Mutating a nanobody against 8-oxo-dGTP diphosphatase

The target is 8-oxo-dGTP diphosphatase from unclassified Elusimicrobiota.

Target sequence, possibly one domain of the protein: MRQVALAIIRKKGKYLVEKYKDDISGIYFYKFMGGGIEEGETPQKALEREIREELKSEITSISEPQICEDEFTYLGIKREIKAFLMEAEFKNEDDYDFSQKLVYSPEGKFLSIAMWKSIEEIKAEGLQLYPRSVADKLK

Starting nanobody, numbered sequentially rather than by an antibody scheme: QVQLVESGGGLVQSGDSLRLSCTASGRLSDFVYLGWYRQAPGKRRELVADIVLEEFINYADSVKGRFTISRDNTKDTVYLQMNSLKPEDTAVYYCNARGREPEDNYWGKGTQVTVSS

In silico complex, binder last:
Amino acid sequence: MRQVALAIIRKKGKYLVEKYKDDISGIYFYKFMGGGIEEGETPQKALEREIREELKSEITSISEPQICEDEFTYLGIKREIKAFLMEAEFKNEDDYDFSQKLVYSPEGKFLSIAMWKSIEEIKAEGLQLYPRSVADKLK
Amino acid sequence: QVQLVESGGGLVQSGDSLRLSCTASGRLSDFVYLGWYRQAPGKRRELVADIVLEEFINYADSVKGRFTISRDNTKDTVYLQMNSLKPEDTAVYYCNARGREPEDNYWGKGTQVTVSS
């Protein structure tokens, strides 16, 4: 089971999320920002590294992790994850000042677009936010 | 290299309409992000409208209900229909297209829109 570190970062009633397109199914979905926990990393260190890589930003005020599991199909493959969700803030206030940012892998492949969305906006689009257990609990 | 060329700017009166066009020298369908930005003198460049991941359109609050972004992939062109223009809309308008590679970030040279009282 893959372990991931995910951030809950808020801006005026909205959450920082990534919009993905599954090129196999044609389905769009959202997830919280973050990525895989590497060997020897704490969840906190993994989250700091992922946010630096994806957004060129530093985070602070990182909460204790809340752990959940989820499963979903992406690119035709059923996936199971153990997620460590942590509330966090950008250290630099200017890092909140964007509408969209394109997210690339370390190898330079396009992955997603980061943006600010409320739960209502995501629902109005008819799209799922992952992990589902956390998304269902938010307001 | 992709070149973006904006056209359709000009001098108009408050309440008038204009339609901007941005034509790409490559295939517009290859981009994951298409946007119109504007910059007034002495101000920062700001987002006006964009198309995210082919079909998800966003507008700045200041233009909602007045401006419409669209595209025609057969002409490799992005449009910005600007209705009910105000003096505050006076700016140079820039087209932006971003592709699947990090270096695929292209900007046009801009087209001037001037709205008189």
């Amino acid at each position: 089971m893959r372990q991931v570190a995910l951030a809950i970062i808020r801006k005026k009633g909205k959450y920082l999320v990534e919009k993905y397109k599954d090129d196999i199914s044609g389905i769009y979905f959202y997830k919280f920002m973050g990525g895989g926990i590497e060997e020897g990393e704490t969840p906190q260190k993994a989250l700091e590294r992922e946010i630096r890589e994806e957004l060129k930003s530093e985070i602070t005020s990182i909460s204790e992790p809340q752990i959940c599991e989820d499963e979903f199909t992406y690119l035709g493959i059923k996936r199971e994850i153990k997620a460590f969700l942590m509330e966090a803030e950008f250290k630099n206030e200017d890092d909140y000042d964007f509408s969209q940012k394109l997210v690339y892998s370390p190898e330079g492949k396009f992955l997603s677009i980061a943006m600010w969305k409320s739960i209502e906006e995501i629902k109005a689009e008819g799209l799922q936010l992952y992990p589902r257990s956390v998304a269902d609990k938010l307001k | 290299q992709v070149q973006l060329v904006e056209s359709g700017g000009g001098l108009v009166q408050s309440g008038d309409s204009l339609r901007l066009s941005c034509t790409a020298s490559g295939r517009l369908s290859d981009f994951v992000y298409l946007g119109w930005y504007r910059q007034a003198p002495g101000k920062r460049r700001e987002l006006v409208a964009d198309i995210v991941l082919e079909e998800f359109i966003n507008y700045a609050d200041s233009v909602k209900g007045r401006f419409t972004i669209s595209r025609d992939n057969t002409k490799d062109t992005v449009y910005l229909q600007m209705n009910s223009l105000k003096p505050e809309d006076t700016a140079v308008y820039y087209c932006n297209a971003r592709g699947r590679e990090p270096e695929d970030n292209y900007w046009g040279k801009g087209t001037q829109v001037t709205v008189s009282s």

All structures and effects on binding described here are computed predictions, not measurements.

1. What does R100G do in the binder's CDR3 loop? The mutant comes out far behind the starting design, our first template, in the prediction. Arg100 rests against the target's Phe110, whereas with glycine the binder cannot be placed reliably. Losing that side chain and loosening the backbone are both plausible causes.

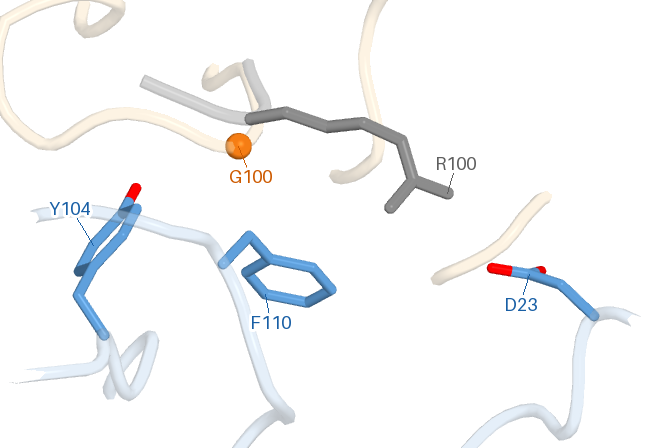
R100G laid onto the template's pose near target Asp23, Tyr104 and Phe110, with the old side chain gray, the new residue orange and the target's residues blue. These views use one predicted model apiece and draw its polar contacts as dashes; some don't hold up in repeat predictions, and the text doesn't count them.

2. How does R100S fare together with P102G? This pair also falls far behind in the prediction. In the template, Arg100 meets target Phe110 and Pro102 lies against target Tyr104 and Gly108. The mutant has no dependable binding position, perhaps because two small residues leave CDR3 with less surface and more freedom to move.

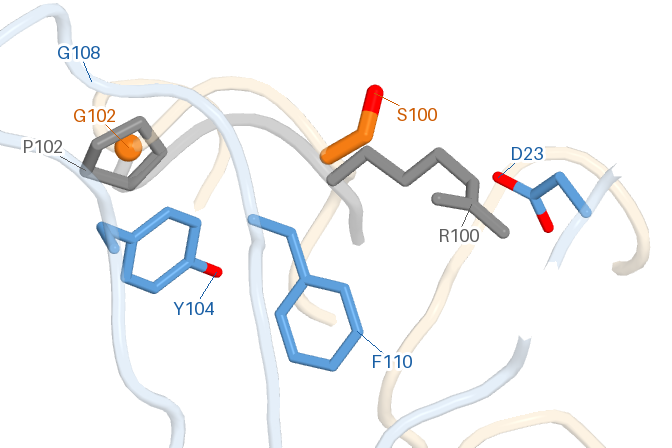
R100S and P102G, with target Asp23, Tyr104, Gly108 and Phe110.

3. What follows from F56L in CDR2 and E101I in CDR3? The prediction puts the mutant far behind. Phe56 sits among target Lys19, Tyr28, Glu125 and Leu127, while Glu101 only grazes target Tyr104 and Gly108. The new complex is too uncertain to read, so the loss cannot be assigned to either mutation.

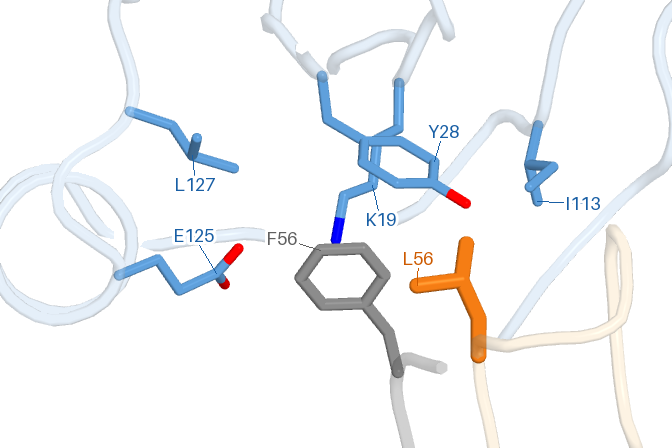
F56L, with target Lys19, Tyr28, Ile113, Glu125 and Leu127.

4. What about F56W alone? It comes out far behind in the prediction, without a trustworthy placement on the target. Tryptophan keeps the aromatic character of Phe56, but its larger ring system may not suit the space by target Lys19, Tyr28, Glu125 and Leu127.

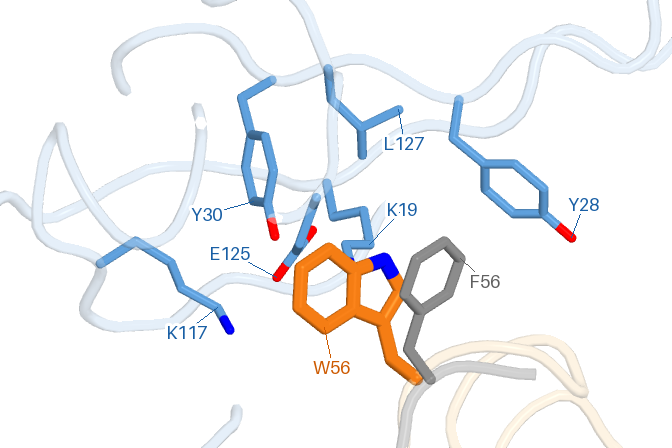
F56W laid onto the template's pose, near target Lys19, Tyr28, Glu125 and Leu127.

5. How does CDR2 respond to L53W with F56L? The mutant comes out behind in the prediction. Trp53 keeps the contacts of Leu53 with target Lys19, Tyr28, Phe110 and Ile113, and adds Tyr20, Lys21 and Ser112. Leu56, however, retains only target Lys19. Elsewhere, binder Glu101 gains a salt bridge to target Lys109, but the binder's Glu54, Gly99 and Arg100 lose their respective links to target Lys21, Tyr104 and Phe110. Broader contact at one position apparently fails to offset these losses.

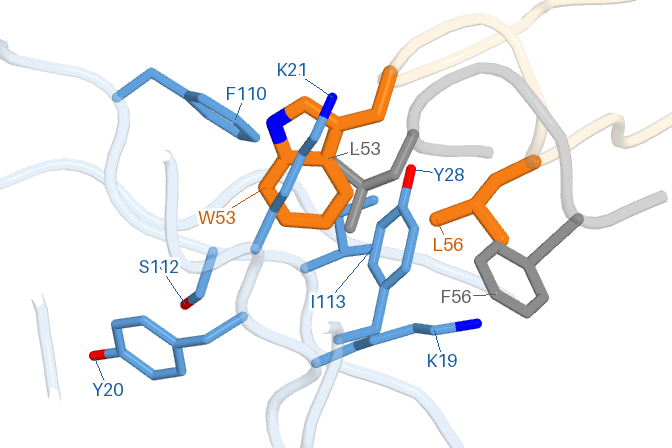
L53W and F56L, with target Lys19, Tyr20, Lys21, Tyr28, Phe110, Ser112 and Ile113.

6. What happens when CDR3 takes two hydrophobic residues, E101F and P102L? The prediction has the mutant about level with the template, which stays in place. Phe101 reaches target Lys109, and Leu102 keeps proline's contacts while adding a backbone hydrogen bond with target Gly108. Binder Asp50 and Asn58 gain hydrogen bonds, but Arg44 loses its salt bridge to target Asp97, and Leu53 loses its contact with target Lys19 and its backbone bond to Tyr28. Gains and losses seem to cancel.

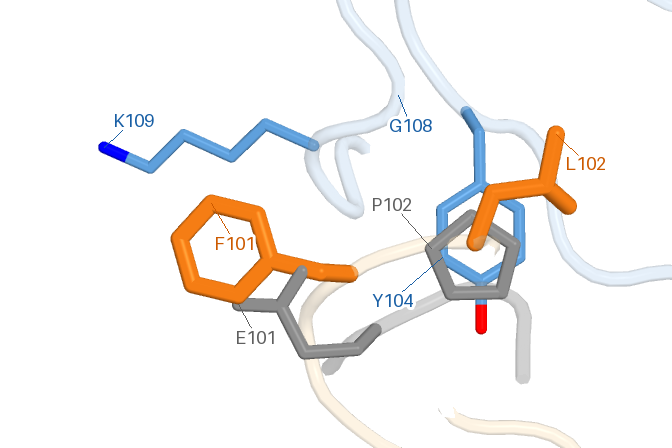
E101F and P102L, with target Tyr104, Gly108 and Lys109.

7. Where does F56E with R98M leave the binder? It lands far behind in the prediction, with no reliable arrangement of the complex. Glutamate replaces the ring beside target Tyr28 and Leu127, possibly bringing a negative charge near Glu125. Methionine replaces a CDR3 arginine that leans on target Leu102. Either could be responsible.

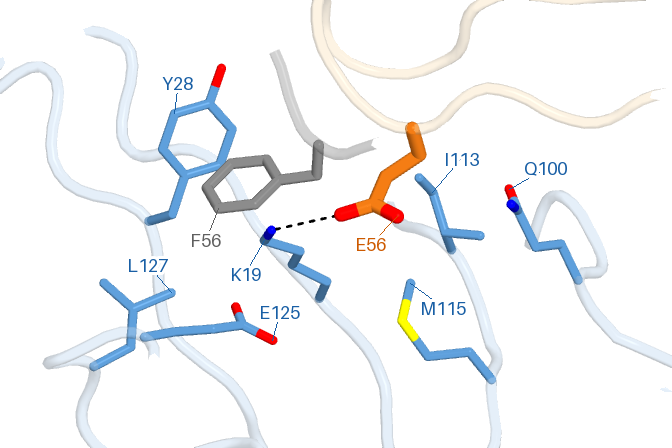
F56E, with target Lys19, Tyr28, Glu125 and Leu127 among the surrounding residues.

8. What does P102E do by itself? This mutant comes out ahead in the prediction and becomes the template. Glu102 still lies against target Tyr104 and Gly108, and adds a salt bridge to target Lys56 and a backbone hydrogen bond with Gly108. Unlike proline, glutamate offers both a charge and a backbone NH. Leu102 made the same backbone bond in a mutant that only drew level, so that bond alone is probably not the explanation. CDR2 also adjusts: Val52 reaches target Leu102, and Phe56 gains contact with target Ile113 and a backbone bond to Gln100. Binder Arg44 and Leu53 give up the same contacts as in mutant 6.

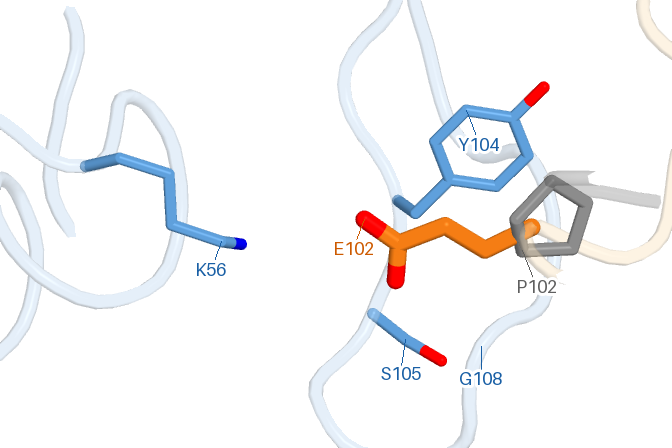
P102E, with target Lys56, Tyr104, Ser105 and Gly108.

9. How does the new template take N58L and E101R? The result is far behind in the prediction. In CDR2, Leu58 stays close to target Ser99 and Gln100 but cannot make asparagine's hydrogen bond to Ser99. Arg101 leaves target Lys109, which Glu101 touched, perhaps because like charges repel. The recently gained contacts of binder Val52 and Phe56 disappear as well.

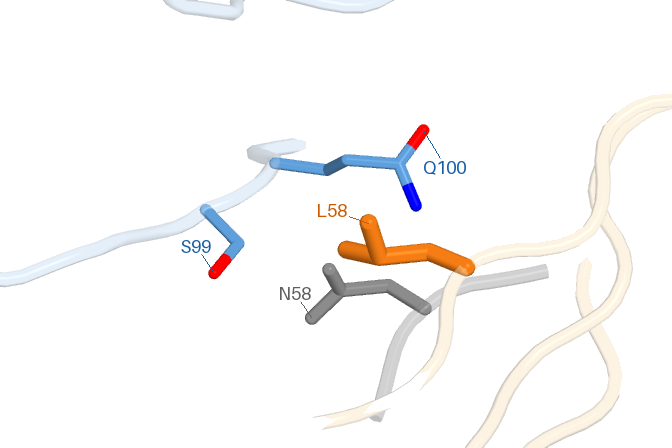
N58L, with target Ser99 and Gln100.

10. What is the effect of F56R? In the prediction, it comes out behind. Phe56 lies against target Lys19, Tyr28 and Ile113, whereas Arg56 meets target Met115 and still offers a hydrogen bond to Gln100. Its positive charge ends up near target Lys19 and Lys117, a likely source of repulsion.

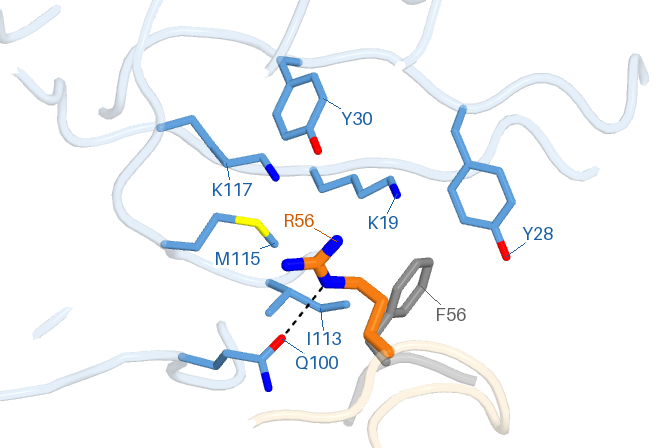
F56R, with target Lys19, Tyr28, Gln100, Ile113, Met115 and Lys117.

11. What comes of V32Y in CDR1 with D50E in CDR2? The mutant trails far behind in the prediction. Tyr32 keeps valine's contact with target Phe110 and adds a hydrogen bond to Tyr104, but Glu50 loses aspartate's bond to target Gln100 and finds no lasting partner. The whole binder shifts, drawing its Leu53 toward target Lys21 and Tyr28 while its Tyr33, Glu55 and Phe56 lose contacts. One or both larger side chains may not fit the earlier arrangement.

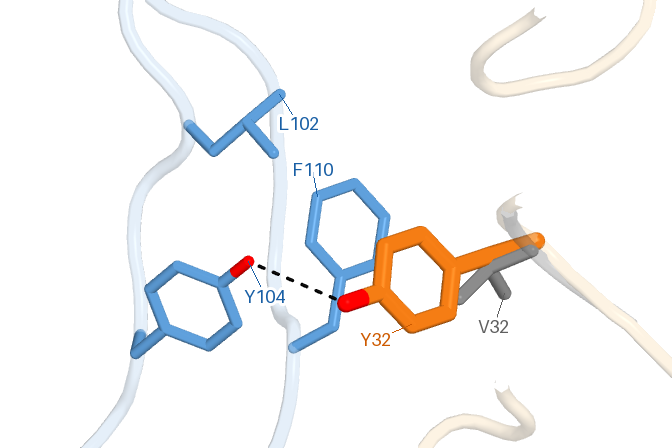
V32Y, with the old binder laid onto the new pose beside target Leu102, Tyr104 and Phe110.

12. What if Y33V and L53V shorten two side chains at once? The prediction places this mutant far behind. Val33 still touches target Leu102, and Val53 still touches target Phe110 and Ile113, though smaller residues may fill these spots less snugly. The rest of CDR2 trades partners: Glu55 and Phe56 leave target Tyr28 and gain target Lys19 and Met115, while Val52 loses target Leu102.

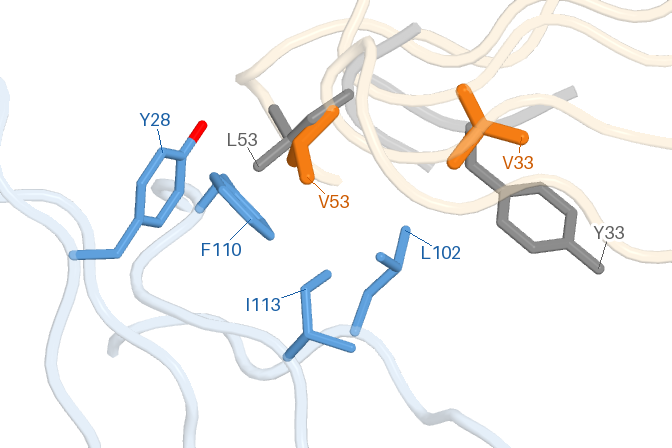
Y33V and L53V, with target Tyr28, Leu102, Phe110 and Ile113.

13. How does N58L fare on its own? It too comes out far behind in the prediction, so it needs no help from E101R to set the design back. Leu58 remains against target Gln100, but the hydrogen bond to target Ser99 is gone, as is the bond from the binder's Phe56 backbone to Gln100. This polar target loop seems to prefer a hydrogen-bonding neighbor.

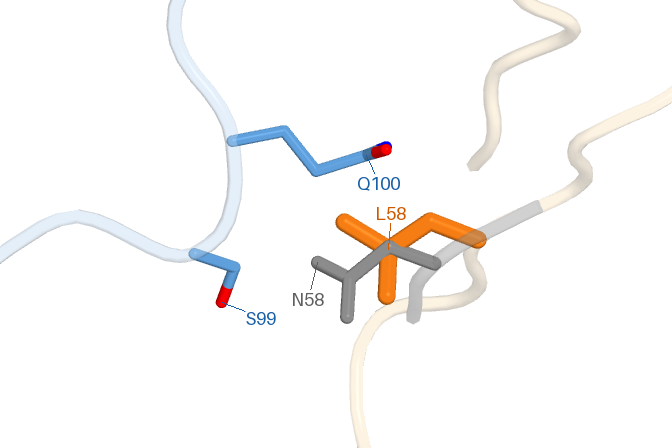
N58L, shown beside target Ser99 and Gln100.

14. What happens when V52Y adds a ring to CDR2 and F56G removes one? The pair comes out ahead in the prediction and joins P102E in the template. Val52 touched target Leu102 and Ile113; Tyr52 keeps both, extends to target Gln100 and Lys101, and hydrogen-bonds to the Gln100 backbone. Gly56 merely brushes Gln100. Binder Arg100 gains a salt bridge to target Asp23, while Glu55 and Asn58 lose their bonds to target Tyr28 and Ser99. Glycine may make room for the tyrosine, but neither mutation is tested alone here.

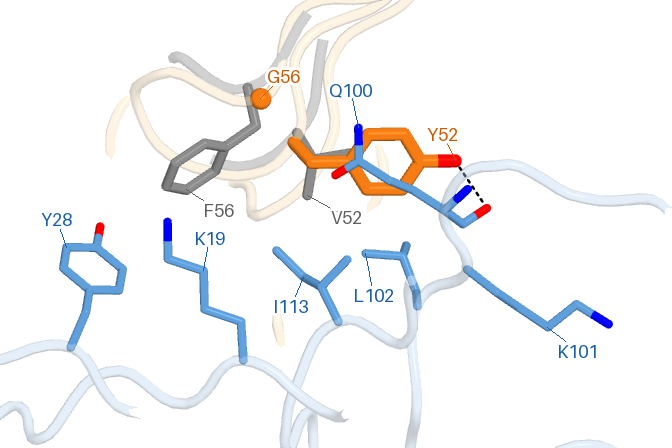
V52Y and F56G, with target Lys19, Tyr28, Gln100, Lys101, Leu102 and Ile113.

15. What does Y52I do to this template? The mutant drops behind in the prediction. Ile52 keeps contact with target Gln100, Leu102 and Ile113, but loses Lys101 and the hydrogen bond to the target backbone. Tyrosine therefore contributes when Gly56 is present, probably through its reach and its hydroxyl group.

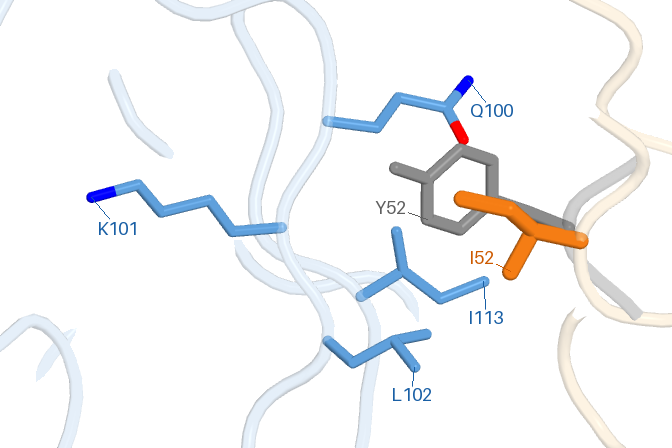
Y52I, with target Gln100, Lys101, Leu102 and Ile113.

16. How does CDR1 respond to V32W? The prediction leaves the mutant far behind, with its position on the target unresolved. Val32 nestles against target Leu102 and Phe110, where tryptophan may simply be too bulky.

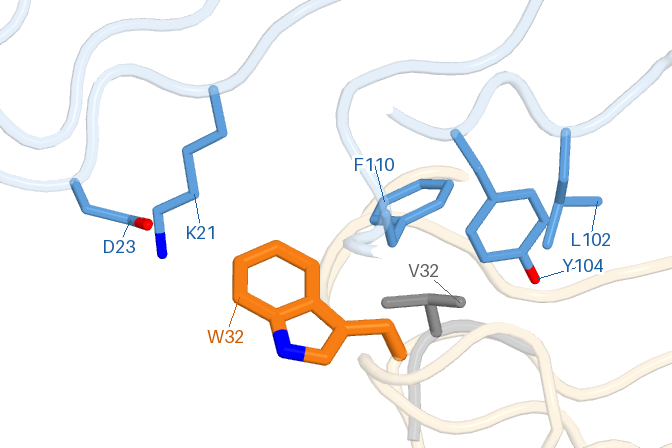
V32W, with target Lys21, Asp23, Leu102, Tyr104 and Phe110.

17. And what about V32L? It also comes out far behind in the prediction. Leu32 touches the same target residues as valine, so its own contacts do not explain the result. Binder Glu102 regains a salt bridge to target Lys56, but Leu53 loses target Phe110 and Ile113, and Arg100 loses target Asp23. Even one extra carbon may displace the neighboring loops.

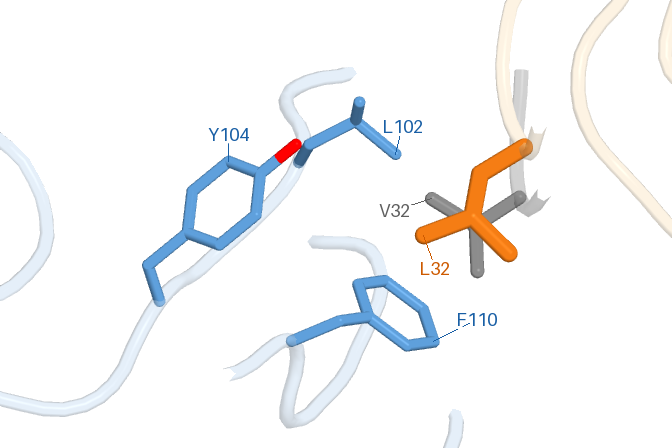
V32L, with target Leu102, Tyr104 and Phe110.

The best design overall is mutant 14, which carries V52Y, F56G and P102E. It comes out far ahead of the starting nanobody in the prediction, and its interface is modelled with confidence.

Final sequence: QVQLVESGGGLVQSGDSLRLSCTASGRLSDFVYLGWYRQAPGKRRELVADIYLEEGINYADSVKGRFTISRDNTKDTVYLQMNSLKPEDTAVYYCNARGREEEDNYWGKGTQVTVSS

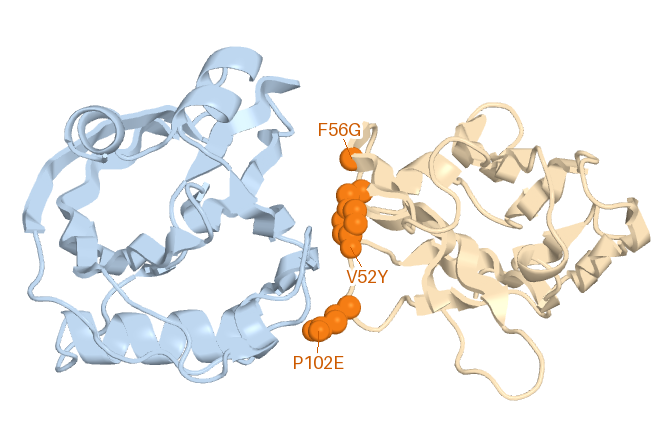
The whole final complex, with the target pale blue, the binder pale orange and the side chains that differ from the start as orange spheres.

The predictions favor a binder that covers the target's hydrophobic Leu102, Phe110 and Ile113 with closely fitted side chains. The binder's Val32, Tyr33, Tyr52, Leu53 and Arg98 do this work. Position 32 does best with compact valine, since every mutant with a larger residue there falls far behind. Position 52 favors tyrosine, paired with glycine at 56, for its broad contact and its bond to the target backbone.

Around that patch, the predictions favor polar partners. In CDR2, Glu54 engages target Lys21 and Tyr28, and Asn58 hydrogen-bonds to target Gln100. In CDR3, Arg100 pairs with target Asp23 and lies against Phe110, while Glu101 pairs with target Lys109. The backbone at binder positions 99, 100 and 102 bonds to target Tyr104, Phe110 and Gly108, respectively. Glutamate is preferred over proline at 102, although its salt bridge to target Lys56 does not persist in the final model.

The changes to avoid, on these predictions, are added bulk at binder position 32, leucine in place of Asn58, glycine in place of Arg100, and tryptophan or a positive charge at 56. Shrinking Tyr33 and Leu53 together is also disfavored, even though both positions keep their target partners.